# A nanobody against a helical face of a Poribacteria protein

The surface this binder covers is helical, with nonpolar side chains lying among charged ones. It belongs to a homeodomain phBC6A51-type domain-containing protein from a Poribacteria bacterium, and the sequence used may be a single domain.

Target: MRRLNTKNILTACEMSFAGKTDTEIATTLETSVSNVSRWRKNPIWIEFEQELITAHKESLLEAHRLATLED

Starting nanobody: QVQLQESGGGLVQAGGSLRLSCAASGSNIYTYSVGWYRQAPGKEREFVAGISYLDNTKYADSVKGRFTISRDNAKNTVYLQMNSLKPEDTAVYYCAVYRPTGGGGIDFNPRTASYWGQGTQVTVSS

All structures here are modeled, so every effect on binding is a prediction rather than a measurement. Numbering runs sequentially along each chain, not by an antibody scheme. Each mutant is made from the baseline, the best design so far, and compared with it.

## The three binding loops

For this binder, Y53F/D55G/P100K/G102Y is predicted to hinder binding. Neither the starting design nor this CDR2 and CDR3 mutant settles reliably on the target, so there are no contacts to explain the loss.

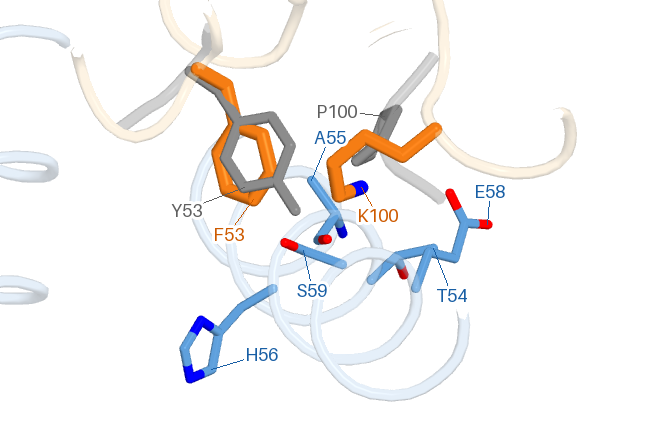
P100K and Y53F near target Thr54, Ala55 and Glu58, with the old binder laid onto the new pose; old side chains are gray, new ones orange and target residues blue. These views use one predicted model apiece and draw its polar contacts as dashes; the text counts only contacts that most of the models share.

With Y30I/Y53F/R99Y/P100R, the complex is expected to form less readily. These mutations span all three loops, and the placement remains too uncertain to single one out. The starting design stays the baseline.

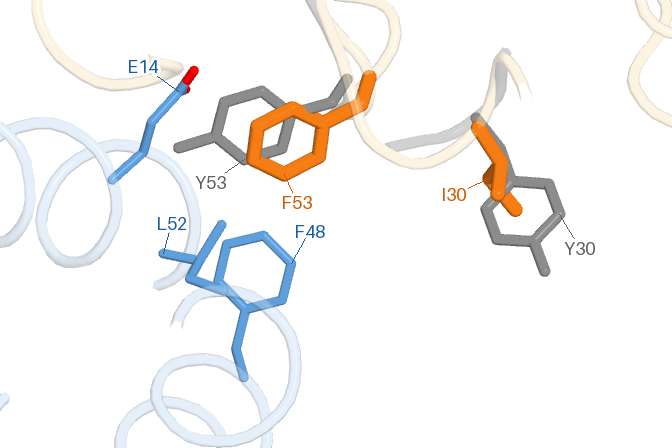
Y53F and Y30I near target Glu14, Phe48 and Leu52, with the old binder laid onto the new pose.

## CDR1 and the target's Glu47 and Phe48

T31I yields a tighter predicted binder. The nanobody now takes a well-defined position, with Ile31 of CDR1 resting against target Glu47 and Phe48. Isoleucine keeps threonine's branched shape but has no hydroxyl, which probably suits an aromatic ring and the hydrocarbon stem of a glutamate. This mutant becomes the baseline.

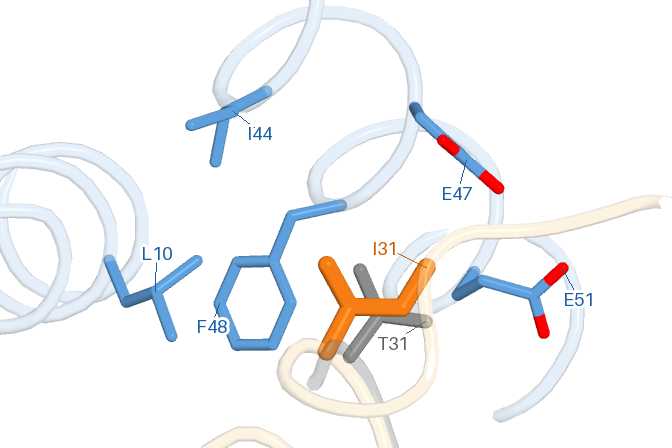
T31I beside target Glu47 and Phe48.

In mutant I31V, predicted binding is preserved. Valine keeps both contacts and also touches target Glu51. Elsewhere, binder Tyr30 gains a hydrogen bond to target Glu47, and binder Leu54 meets target Leu10. The extra contacts bring no clear advantage, and Ile31 stays.

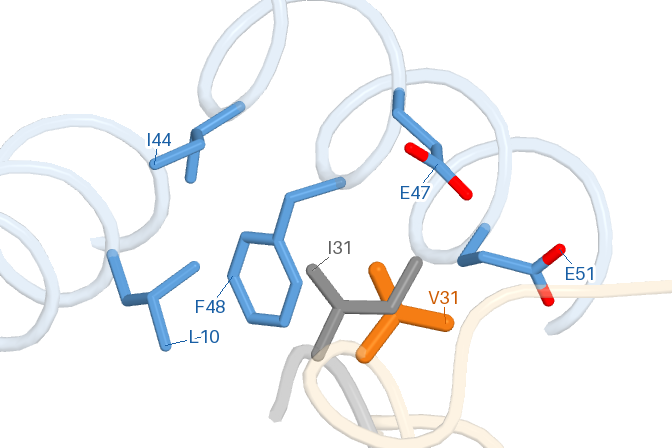
I31V among target Glu47, Phe48 and Glu51.

For Y30D/I31N/T101V/G102N, the computed result is a large loss against the baseline. The binder no longer has a dependable placement. In the baseline, Tyr30 lies against target Thr6 and Ile44, while in CDR3 Thr101 has no lasting contact and Gly102 only grazes target Glu14 and Leu52. Making positions 30 and 31 polar plausibly spoils their nonpolar contacts, though neither change is tested alone.

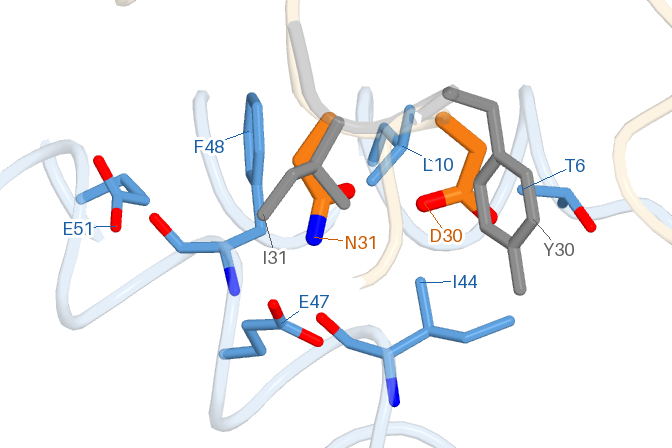
I31N and Y30D near target Thr6, Ile44, Glu47 and Phe48, with the mutant laid onto the baseline pose.

## CDR2 and CDR3 alongside CDR1

D55R/R99W is predicted to hinder binding severely, and the mutant's position becomes uncertain. In the baseline, Arg99 of CDR3 forms salt bridges with target Glu51 and Glu58 and lies along target Thr54 and Ala55. Tryptophan cannot supply that charge. In CDR2, Asp55 only brushes target Lys7, but an arginine there could repel it, so either mutation may contribute.

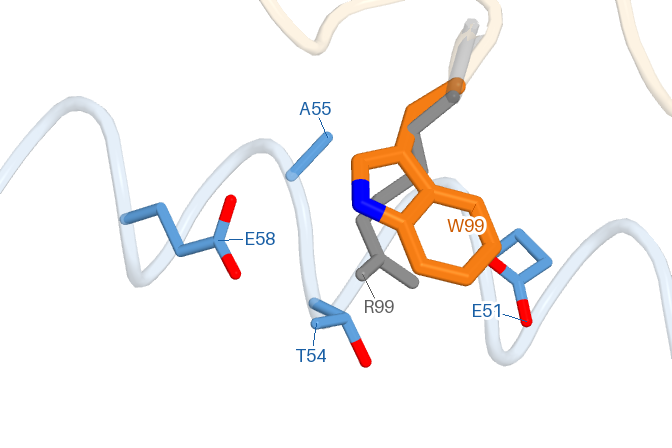
R99W near target Glu51 and Glu58, with the mutant laid onto the baseline pose.

With I31L/G102L, the modeled complex forms about as readily as before. Leu31 adds target Glu51 to the contacts isoleucine makes, and Leu102 reaches target Phe17 and Ala18. Meanwhile, binder Asn28 loses its backbone hydrogen bond to target Glu47, and binder Tyr53 no longer leans on target Glu14. Gains and losses may cancel, and the baseline stands.

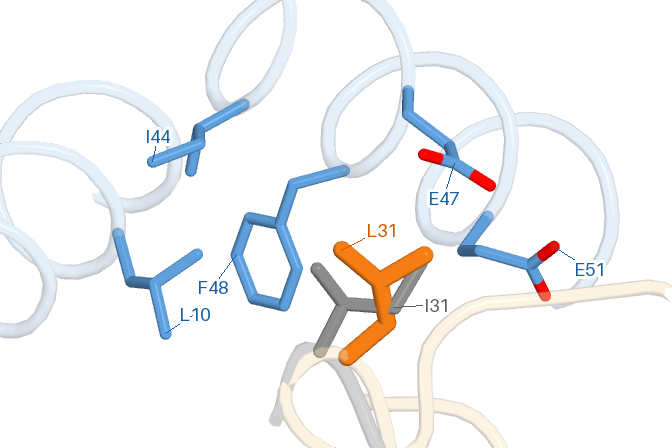
I31L among target Glu47, Phe48 and Glu51.

I31W/Y53A yields a far looser predicted binder, with no trustworthy bound structure. In the baseline, Tyr53 of CDR2 covers target Leu10, Glu14 and Phe48 and hydrogen-bonds to Glu14. Alanine is too short for either role, and tryptophan may be too bulky at 31. The pairing leaves their separate costs unknown.

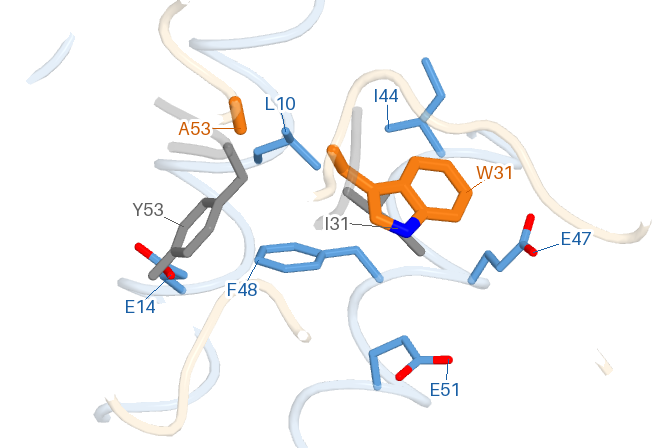
I31W and Y53A near target Leu10, Glu14, Glu47 and Phe48.

In mutant I31L, expected binding is maintained. Leucine again touches target Glu47, Phe48 and Glu51, while binder Ser27 and the Asn28 backbone lose hydrogen bonds to Glu47. Position 31 appears to accept valine, leucine and isoleucine about equally, and isoleucine is kept.

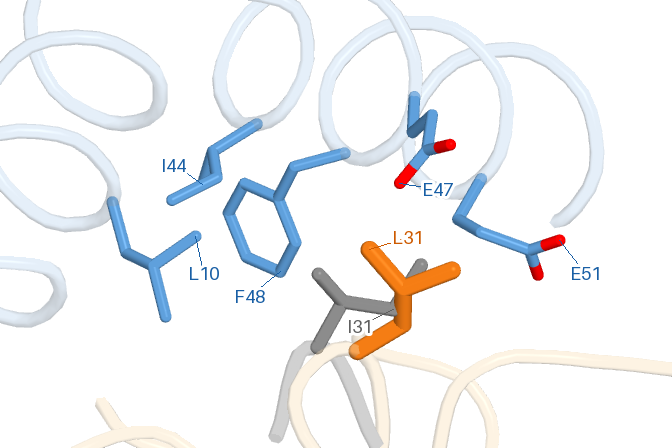
I31L beside target Glu47, Phe48 and Glu51.

For I31V/G102A, the prediction is parity with the baseline. Val31 repeats its earlier contacts, and binder Tyr30 again hydrogen-bonds to target Glu47. Ala102 touches target Phe17, but since I31V alone is also neutral, the added methyl group seems to offer little. Neither mutation is retained.

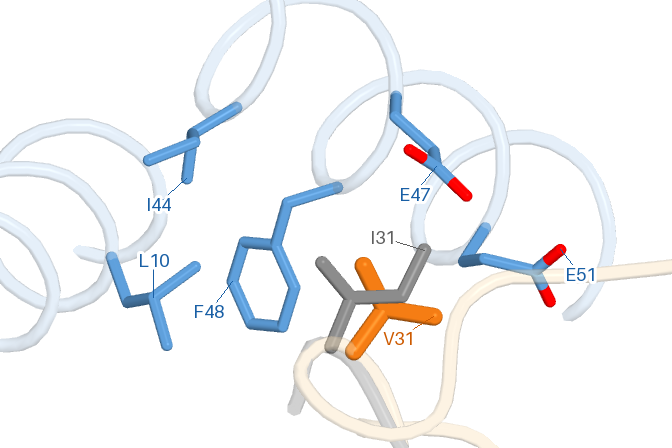
I31V against target Glu47, Phe48 and Glu51.

Y30H/Y32E/Y53H/L54Y is expected to hinder binding greatly, and the binder cannot be placed with confidence. In the baseline, Tyr32 rests on target Glu51 and hydrogen-bonds to it, so a glutamate here would face a like charge. The histidines offer less nonpolar surface than the tyrosines they replace. Binder Leu54 contacts target Lys7, partly through a backbone hydrogen bond that a larger side chain might disturb. Any of these could matter.

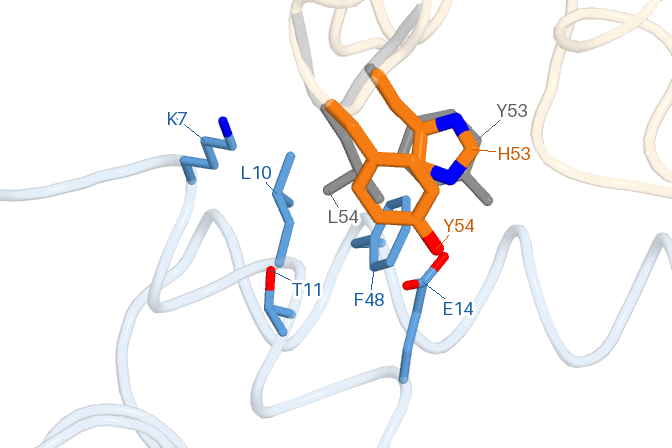
L54Y and Y53H near target Lys7, Leu10, Glu14 and Phe48, with the mutant laid onto the baseline pose.

## The nonpolar patches and neighboring glutamates

With Y30F/G102L, the complex is predicted to form more readily. Phe30 keeps tyrosine's contacts with target Thr6 and Ile44, so the hydroxyl looks dispensable. Leu102 replaces glycine's glancing contact with a fuller one across target Glu14, Phe17 and Ala18. Added nonpolar burial is a reasonable explanation, but G102L gives no gain alongside I31L, so it cannot be credited alone. Both mutations enter the baseline.

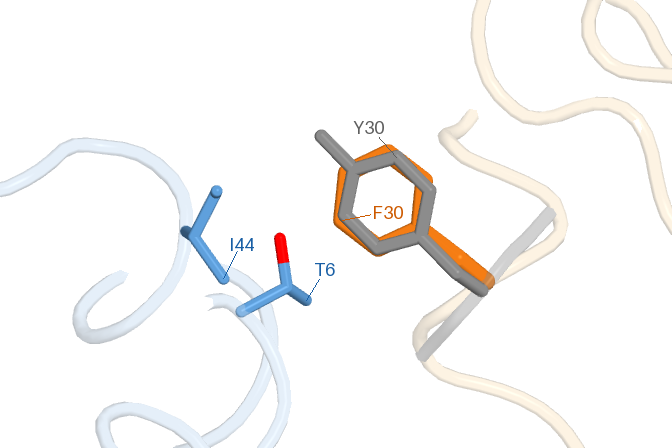
Y30F against target Thr6 and Ile44.

R99H yields a looser predicted binder whose placement is unreliable. This single mutation isolates the arginine that pairs with target Glu51 and Glu58. Histidine is shorter and mostly uncharged at neutral pH, so the loss suggests that both reach and positive charge are useful here. Arg99 stays.

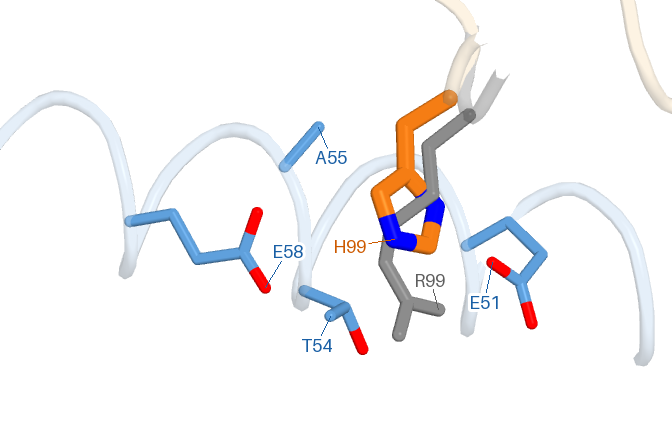
R99H near target Glu51, Thr54, Ala55 and Glu58.

In mutant N28Y/Y53W, predicted binding is greatly enhanced. Tyr28 of CDR1 gives up asparagine's hydrogen bonds to target Glu47 and lies across both Glu47 and Ile44. Trp53 still covers target Leu10, Glu14 and Phe48, without tyrosine's hydrogen bond to Glu14. Backbone hydrogen bonds appear from binder Leu54 to target Lys7 and from binder Gly103 to target Glu14.

The larger rings probably bury enough surface to outweigh the lost polar contacts, although the gain cannot be divided between them. This pair is carried forward.

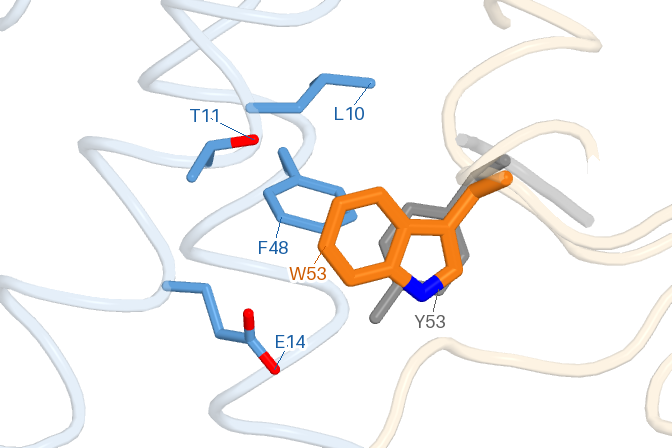
Y53W against target Leu10, Thr11, Glu14 and Phe48.

For Y28D/Y32W, the modeled result is a loss relative to the baseline. Asp28 makes a backbone hydrogen bond to target Glu47, but it sets a negative charge beside that glutamate and leaves target Ile44. Trp32 still touches target Glu51, without tyrosine's hydrogen bond. Repulsion and reduced nonpolar contact at 28 are plausible causes, though the bulkier Trp32 may share in the loss.

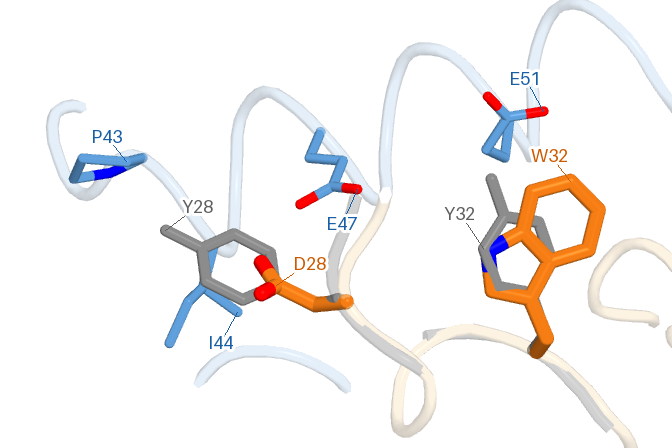
Y28D and Y32W near target Ile44, Glu47 and Glu51.

Y32D on its own is predicted to hinder binding sharply, leaving the binder without a settled position. It removes the ring that rests on target Glu51 and puts a carboxylate in its place. Lost contact and charge repulsion are the likely reasons, in keeping with the earlier mutant containing Y32E. The baseline is unchanged.

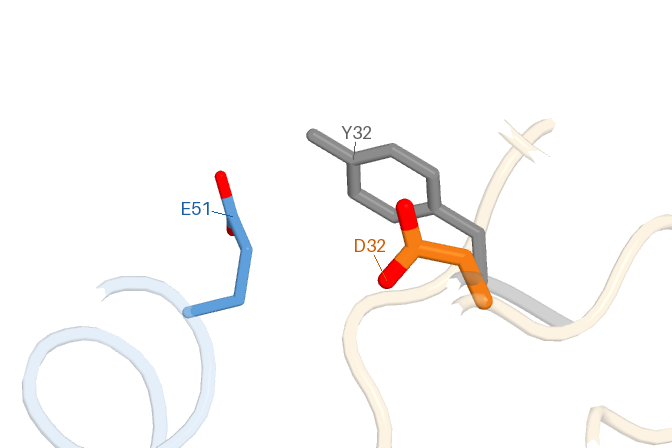
Y32D near target Glu51, with the mutant laid onto the baseline pose.

With Y32F/S52T/L54E/F108Y, the complex is expected to form more readily. Phe32 stays against target Glu51 without a hydrogen bond, which suggests the ring matters more than the hydroxyl. Binder positions 52 and 108 make no persistent target contact before or after. Glu54 keeps the backbone hydrogen bond to target Lys7 and may suit its positive charge, but it also sits near the negative target Glu14. Binder Gly103 loses its backbone hydrogen bond to Glu14. The contacts do not clearly explain the gain, and all four mutations are kept together.

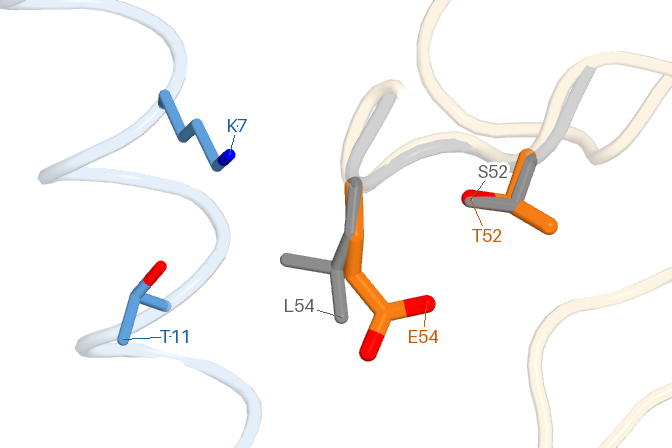
L54E and S52T near target Lys7 and Thr11.

## The assembled interface

That last mutant is the best design overall, with a confidently modeled interface and far better predicted binding than the start. It carries N28Y/Y30F/T31I/Y32F/S52T/Y53W/L54E/G102L/F108Y.

Final nanobody: QVQLQESGGGLVQAGGSLRLSCAASGSYIFIFSVGWYRQAPGKEREFVAGITWEDNTKYADSVKGRFTISRDNAKNTVYLQMNSLKPEDTAVYYCAVYRPTLGGGIDYNPRTASYWGQGTQVTVSS

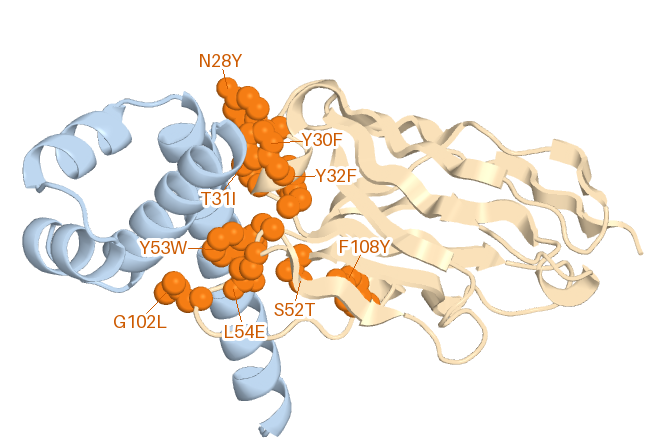
The final complex, with the target pale blue, the binder pale orange and the side chains that differ from the start as orange spheres.

## What this target wants

The predictions favor a largely nonpolar CDR1. Binder position 31 does best with valine, leucine or isoleucine against target Glu47, Phe48 and Glu51. The best design surrounds it with rings: Tyr28 on target Ile44 and Glu47, Phe30 on target Thr6 and Ile44, and Phe32 on target Glu51. Binder Ser27 adds a hydrogen bond to Glu47.

In CDR2, the models favor a large aromatic at 53, with tryptophan covering target Leu10, Thr11, Glu14 and Phe48. The binder's Glu54 backbone and an Asp55 salt bridge engage target Lys7. In CDR3, they favor arginine at 99, paired with target Glu51 and Glu58. Binder Pro100 lies against target Phe48, Glu51 and Leu52, and Leu102 against target Phe17 and Ala18, though neither is tested alone.

The clearest things to avoid, by these predictions, are replacing Arg99 and placing an acid at 32. Acids at 28 or 30, asparagine or tryptophan at 31, and alanine or histidine at 53 are also suspect, though they appear only in combinations. Hydrogen bonds from the binder's tyrosines seem expendable as long as a well-fitting ring stays against the target.